# A minibinder interface with a YlxP-like protein

The binder covered a surface of strands, neighbouring loops and the end of a helix on a YlxP-like protein from unclassified Acidobacteriota. Nothing here was measured: every structure and every effect on binding was predicted.

Target sequence: MFVAIVCCELHLPHAGSLKSKRRVVRSLLDRLHERARVSVAETAFHDLHQRAEIGIAAVAAQAGGLERLCDELRRLVEAEPEAVVTRWDAQLLEEAP

Starting binder: SLRAEAEPADLTAESMERALAAIVEEARRKYPPDLLEASPNNPFREKGTEIWNRILLLKRALIAYKKGDPGSPDGRSLDEMQAMALELVDMLA

Backbone model:
């Protein structure tokens, strides 16, 4: 069994309030979840207007499928015009019983 | 080098994407967003804020270019995007 864990940090230079930042982040979370049925959440910087961290987790039988999925999800996030991806840390883990 | 990434042998959307990625890495190192957010309103914060705003504009220009959207207010030619990248390189020097 393979597990992918992604930590994605975002900078939102034009966000002027927590409300506007959360709107962008919520939209991203919904699009990521809809696209791939992965577990997604905002995982840090909840009180900062111009920063966010998104966590993504997925499971598969094959490592190659998870690698392709992570590449696709990165492209989806990088297409967001209101944010810059400042860090994308992806780990692929083999889970043994 | 950062300047070498902004002056590729072939000026393409792909080479400008590589230039943008290199600029983002350098900006993250020199003007990390967490440090800017914690800083008072001083020259460091002002310069860092301008750098990140210009990075976002270059990113939007690349998005518009790849979509082939000539009516986009974000749209720029490859030559204009290279000029934007070189200005960022100079600011980060």
């Amino acid at each position: 069994m393979f597990v992918a864990i992604v930590c994605c940090e975002l900078h939102l230079p034009h966000a002027g309030s927590l409300k506007s930042k959360r709107r962008v982040v919520r939209s991203l979370l919904d699009r990521l979840h809809e696209r791939a049925r992965v577990s997604v959440a905002e995982t840090a910087f909840h009180d900062l207007h111009q920063r966010a961290e998104i966590g993504i987790a997925a499971v598969a039988a094959q490592a190659g499928g998870l690698e392709r999925l992570c590449d696709e999800l990165r492209r989806l996030v990088e297409a967001e015009p209101e944010a810059v991806v400042t860090r994308w840390d992806a780990q692929l883990l083999e889970e043994a019983p | 080098s950062l300047r070498a990434e902004a002056e590729p042998a072939d000026l393409t959307a792909e080479s400008m994407e590589r230039a943008l990625a290199a600029i983002v890495e350098e900006a993250r190192r020199k003007y990390p967003p967490d440090l800017l957010e914690a800083s008072p309103n001083n020259p460091f914060r002002e310069k860092g804020t301008e750098i990140w705003n210009r990075i976002l504009l270059l990113k939007r220009a690349l998005i518009a270019y790849k979509k082939g959207d000539p009516g986009s207010p974000d749209g720029r030619s490859l030559d204009e995007m290279q000029a934007m990248a070189l200005e960022l390189v100079d600011m980060l020097a």

Helix 3 of the binder lay across target H11, P13, H14 and the stretch from E78 to T86. Helix 2 reached the strand carrying target V84 and T86, and the loop between these helices met target L48 to R51. All edits were made to the binder, and each mutant was built on the running best and compared with it.

## Helix 3 and the preceding loop

The I55M+K59A mutant was predicted to bind the target far worse than the starting design. Binder I55 had rested against target V84, while binder K59 had hydrogen-bonded to the backbone of target E78, E80 and A83. Lysine suits the exposed carbonyls at the end of a helix, and alanine cannot replace those bonds. That was a plausible cause, although the mutant could not be placed reliably and the methionine may have contributed.

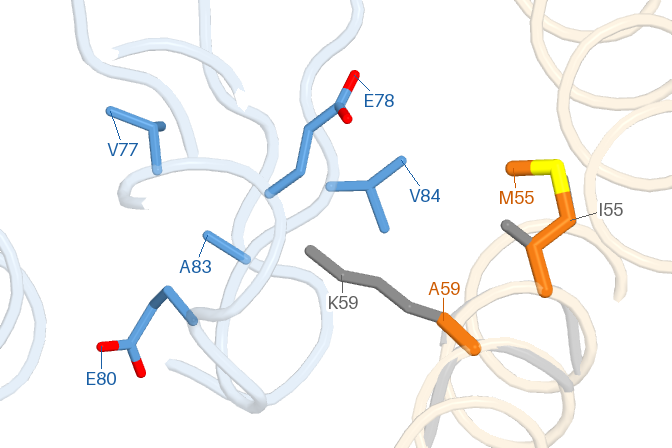
K59A and I55M on the earlier design's pose, with old side chains gray, new ones orange, and target residues including E78, E80, A83 and V84 blue. Dashes in these pictures mark polar contacts in a single prediction; a bond that most other predictions lack is treated as absent in the text.

Where D34L+W52T was made, predicted affinity fell steeply. Binder W52 had spanned target H11, P13 and T86, and binder D34 had lain against target R51. No trustworthy complex emerged. Threonine was probably too small to cover the same surface as tryptophan, and leucine also removed a negative charge beside an arginine.

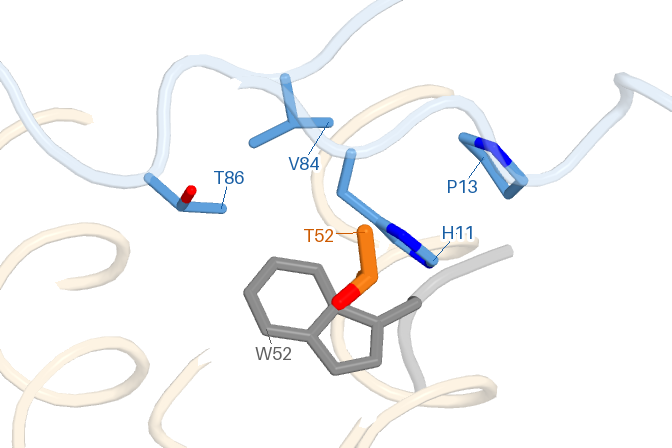
W52T with target H11, P13, V84 and T86.

When it came to D34T+L56H, modelled binding got much worse. Binder L56 had sat among target P13, H14, E82, A83 and V84, a patch offering a good deal of nonpolar surface. A polar histidine may have suited it poorly, but the mutant's position was uncertain, and the aspartate beside target R51 had gone too.

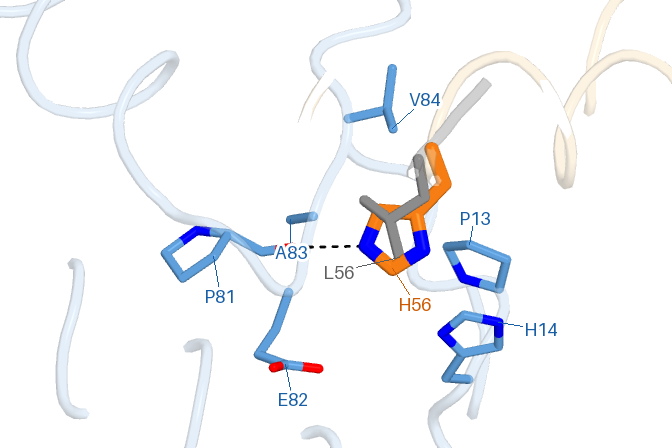
L56H among target P13, H14 and P81 to V84.

The binder bearing P33L+E37D+R60M fell far short of the running best in the predictions. Binder P33 had touched target H11 and R51, and binder E37 had hydrogen-bonded to the backbone of target H49 and Q50. Binder R60 had bonded to the target P81 backbone and formed a salt bridge with target E82. With no dependable new structure, a looser loop, a shorter acid and a lost positive charge were all possible explanations.

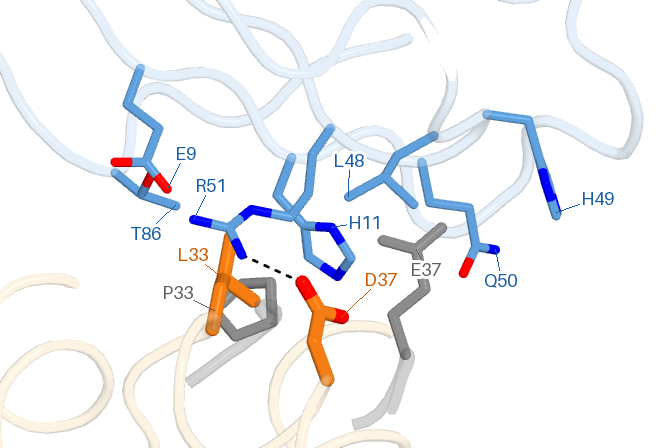
P33L and E37D near target H11 and L48 to R51.

## The loop and its flanking helices

The computed reading of R28E+E37Y+I63Y was a probable loss in affinity. Binder R28 had hydrogen-bonded to the target T86 backbone, whereas glutamate lost that bond and sat near the like charge of target E9. Binder Y37 traded the old backbone bonds for one to target H11, and binder Y63 still touched target A79. A new bond from binder N53 to target H14 apparently did not make up the difference.

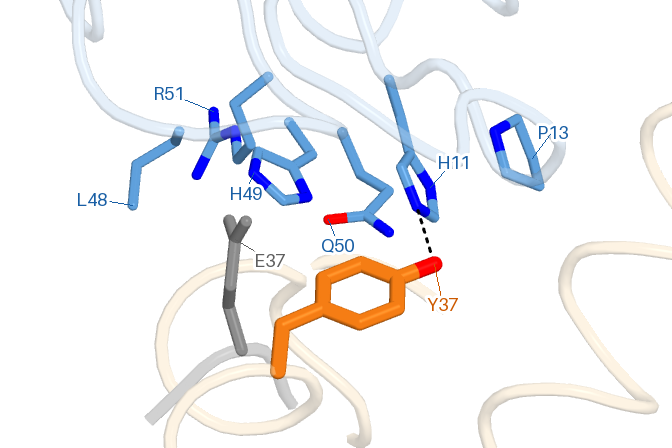
E37Y with target H11, P13 and L48 to R51.

For P33D+E37W+R60V, predicted affinity was far lower than that of the running best. Valine could not reproduce the salt bridge from binder R60 to target E82, and a bulky tryptophan was unlikely to mimic glutamate's bonds to the target H49 and Q50 backbone. Losing proline may also have loosened the loop. These were inferences from the old contacts, since the new arrangement was unresolved.

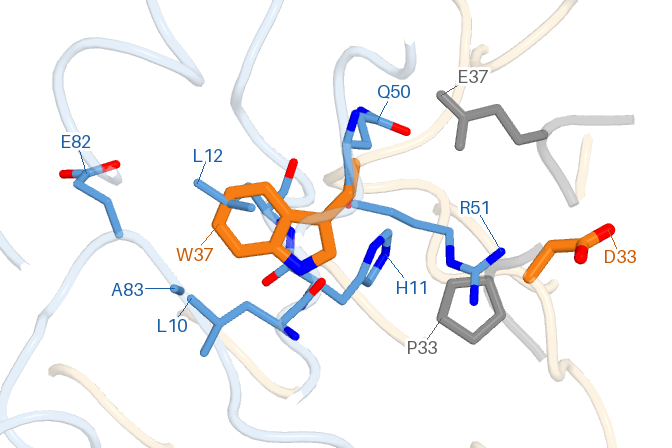
E37W and P33D on the earlier design's pose, near target H11, Q50 and R51.

The E37H+P40S+L56F mutant was predicted to bind the target better, and it became the running best. Binder F56 met the same target residues as leucine had, perhaps filling the patch more fully with its ring. Binder H37 gave up the glutamate's bonds and leaned on target R51, while binder S40, like the proline, made no lasting contact. Binder R28 gained a salt bridge to target E78 and moved its backbone bond from target T86 to V85. Binder V24 and P33 lost touch with target V84 and H11, respectively. No single edit could be credited.

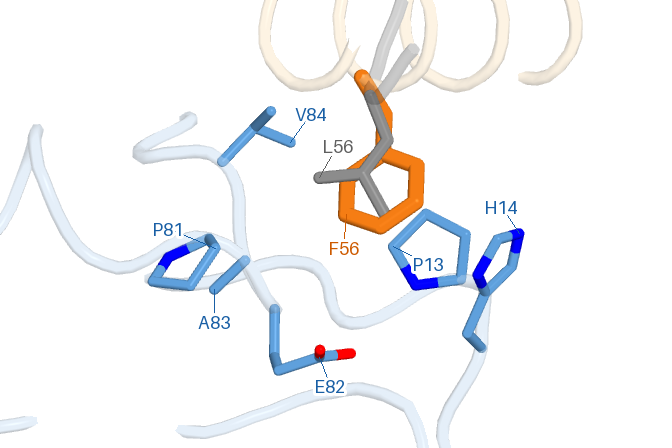
L56F surrounded by target P13, H14 and P81 to V84.

## Helices 2 and 3 at the target's strand

Where R28D+W52H was made, the binder's computed affinity dropped sharply. Binder R28 had paired with target E78, and binder W52 had lain along target V84, V85 and T86. Aspartate reversed the charge facing that glutamate, while histidine offered a smaller, more polar ring. Either could have hurt, and there was no reliable structure to distinguish them.

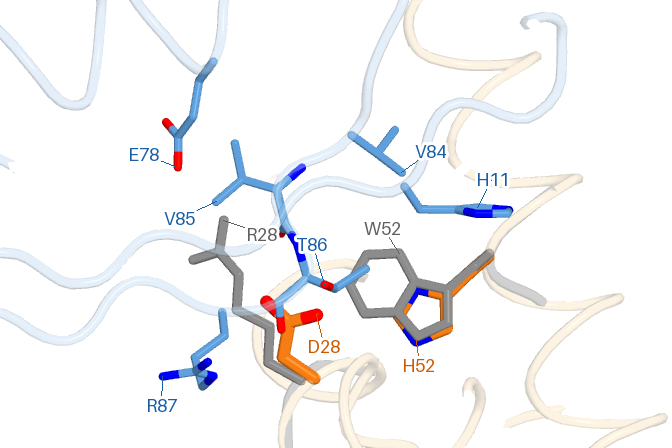
R28D and W52H on the earlier design's pose, with target H11, E78 and V84 to R87.

As for R28M+H37Q+F56H, predicted binding got much worse. The binder shifted on the target. Its M28 touched target T86 but lacked arginine's polar bonds, and its Q37 only grazed target L48, Q50 and R51. Binder H56 hydrogen-bonded to target H14 and the P81 backbone but no longer lay against target E82, A83 and V84. The new polar contacts, including a salt bridge from binder D34 to target R51, seemed a poor exchange for what was lost.

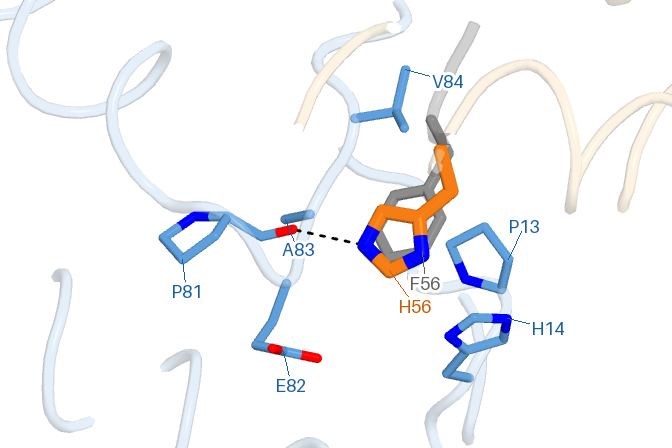
F56H with target P13, H14 and P81 to V84.

## The rim of the interface

The binder bearing N41Q+T49L was predicted to outperform the running best, and both edits were carried forward. Neither original residue had been in steady contact with the target. Binder Q41 still was not, and binder L49 only brushed target H11. Leucine generally favors a helix more than threonine does, which might have steadied helix 3, but the contacts did not explain the gain.

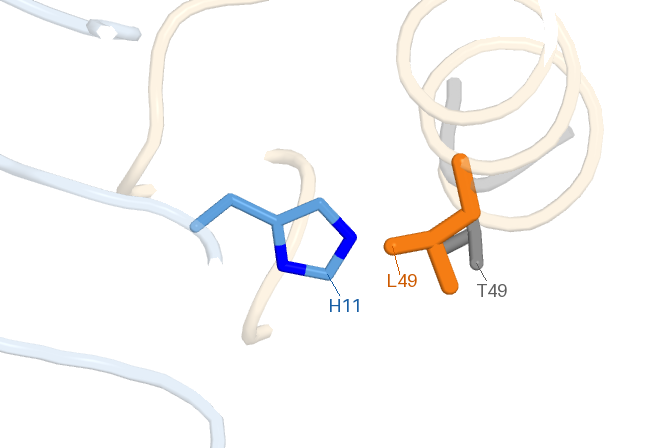
T49L beside target H11.

The computed verdict on E5A+L36K+R45S was a probable gain in affinity, making this the running best. Binder L36 had skimmed target T86, and none of the new side chains held a contact. The differences appeared nearby: the backbones of binder H37 and S40 now hydrogen-bonded to target R51, replacing the histidine's packing there, and binder Q41 settled against target L48. The edits may have acted indirectly, by changing how the loop lay.

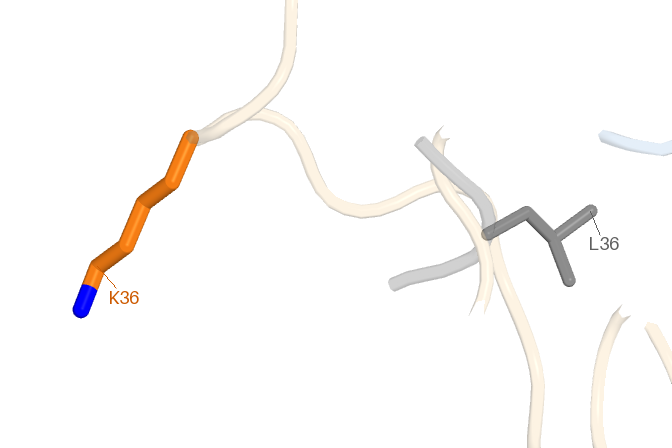
L36K with the old binder laid onto the new pose and no target residue close enough to draw.

## Around the end of the target's helix

For R28A+L35F+R60V, modelled affinity was far lower than that of the running best. Both binder arginines had made salt bridges and backbone bonds, whereas A28 merely grazed target T86 and V60 grazed target P81. Binder F35 touched target R87 as lightly as leucine had. Losing the arginines' interactions probably outweighed a new contact between binder F44 and target H11.

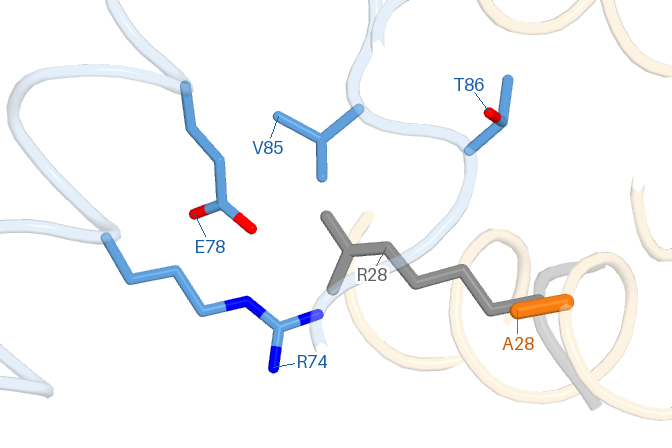
R28A with target R74, E78, V85 and T86.

The P33A+F56S+R60M mutant was predicted to bind the target far worse. Binder P33 had by then rested on target E9, T86 and R87. Alongside that change, a small polar serine replaced the ring lying between target P13 and V84, and methionine removed the charge facing target E82. The complex could not be modelled with confidence, so each edit's share remained unknown.

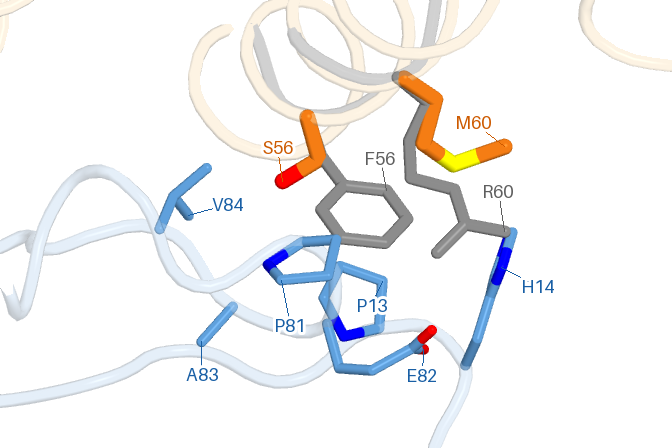
F56S and R60M on the earlier design's pose, with target P13, H14 and P81 to V84.

Where F56I+I63V was made, predicted affinity declined. Binder I56 kept most of the phenylalanine's neighbours but no longer reached target H14. Binder V63 still touched target P81, as isoleucine had, while binder R60 lost its bond to that proline's backbone. The smaller nonpolar side chains seemed to preserve the general fit while filling it less well.

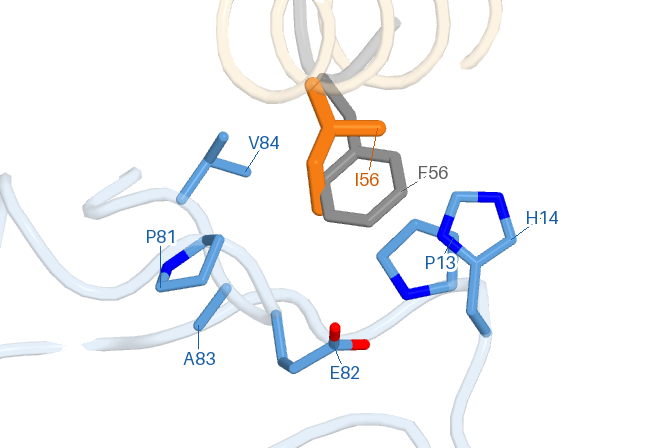
F56I among target P13, H14 and P81 to V84.

When it came to S40E+F56E+K59R, computed binding got much worse. Binder S40 had bonded to target R51 through its backbone, which glutamate could in principle also do. Binder E56, however, brought an acid to a largely nonpolar patch beside target E82, and arginine may not have fitted the backbone site that held binder K59. No convincing placement was found to check either idea.

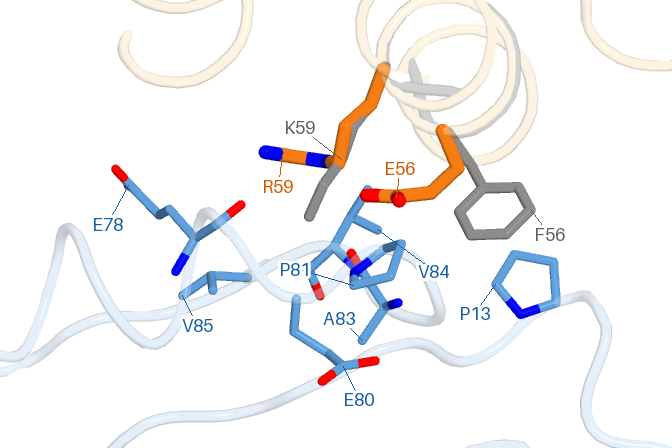
F56E and K59R on the earlier design's pose, near target P13, E78, E80, A83 and V84.

The binder bearing K59F+I63W was predicted to underperform the running best by a wide margin. Phenylalanine could not donate lysine's hydrogen bonds to the backbone of target E78, E80 and A83, and tryptophan may have been too bulky where binder I63 had met target P81. The mutant's position on the target was again uncertain.

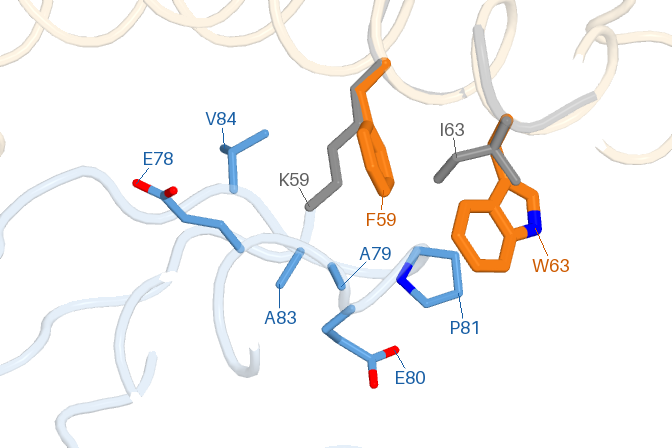
K59F and I63W on the earlier design's pose, with target E78 to P81, A83 and V84.

## The whole interface

The best design overall carried E5A+L36K+E37H+P40S+N41Q+R45S+T49L+L56F. It was predicted to bind far better than the start, with a confidently modelled interface.

Final binder: SLRAAAEPADLTAESMERALAAIVEEARRKYPPDLKHASSQNPFSEKGLEIWNRIFLLKRALIAYKKGDPGSPDGRSLDEMQAMALELVDMLA

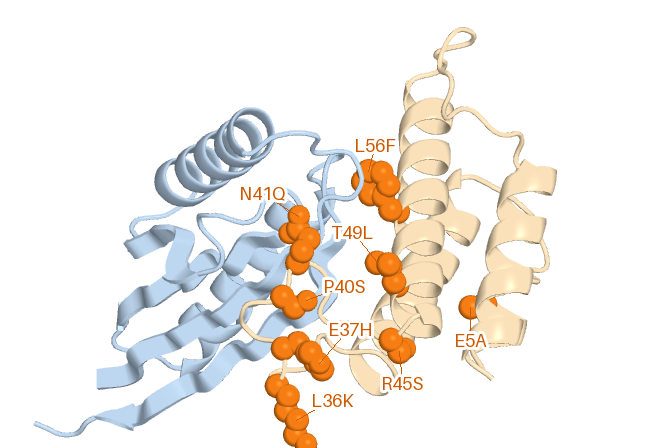
The final complex, with the target pale blue, the binder pale orange and side chains that differ from the start as orange spheres.

The predictions favored large, mostly nonpolar rings on helix 3: binder W52 against target V84 and T86, and binder F56 between target P13, H14 and E82 to V84. Around these they favored long, positive side chains that bonded to the target's backbone. Binder K59 held the end of the target's helix, while binder R28 and R60 also paired with target E78 and E82, respectively. Binder I63 supplied a medium-sized nonpolar contact with target P81.

In the binder's loop, the favored arrangement kept P33 against the target's strands, offered backbone bonds to target R51, and placed Q41 against target L48 to Q50. Gains came with these anchors intact or, at position 56, enlarged, and often involved residues with little direct contact.

The changes to avoid were smaller or polar residues at binder positions 52 and 56, removal of the arginines at 28 and 60, and replacement of P33 or K59, the latter even by arginine. Each appeared only alongside other edits, so these were patterns in the predictions rather than isolated effects.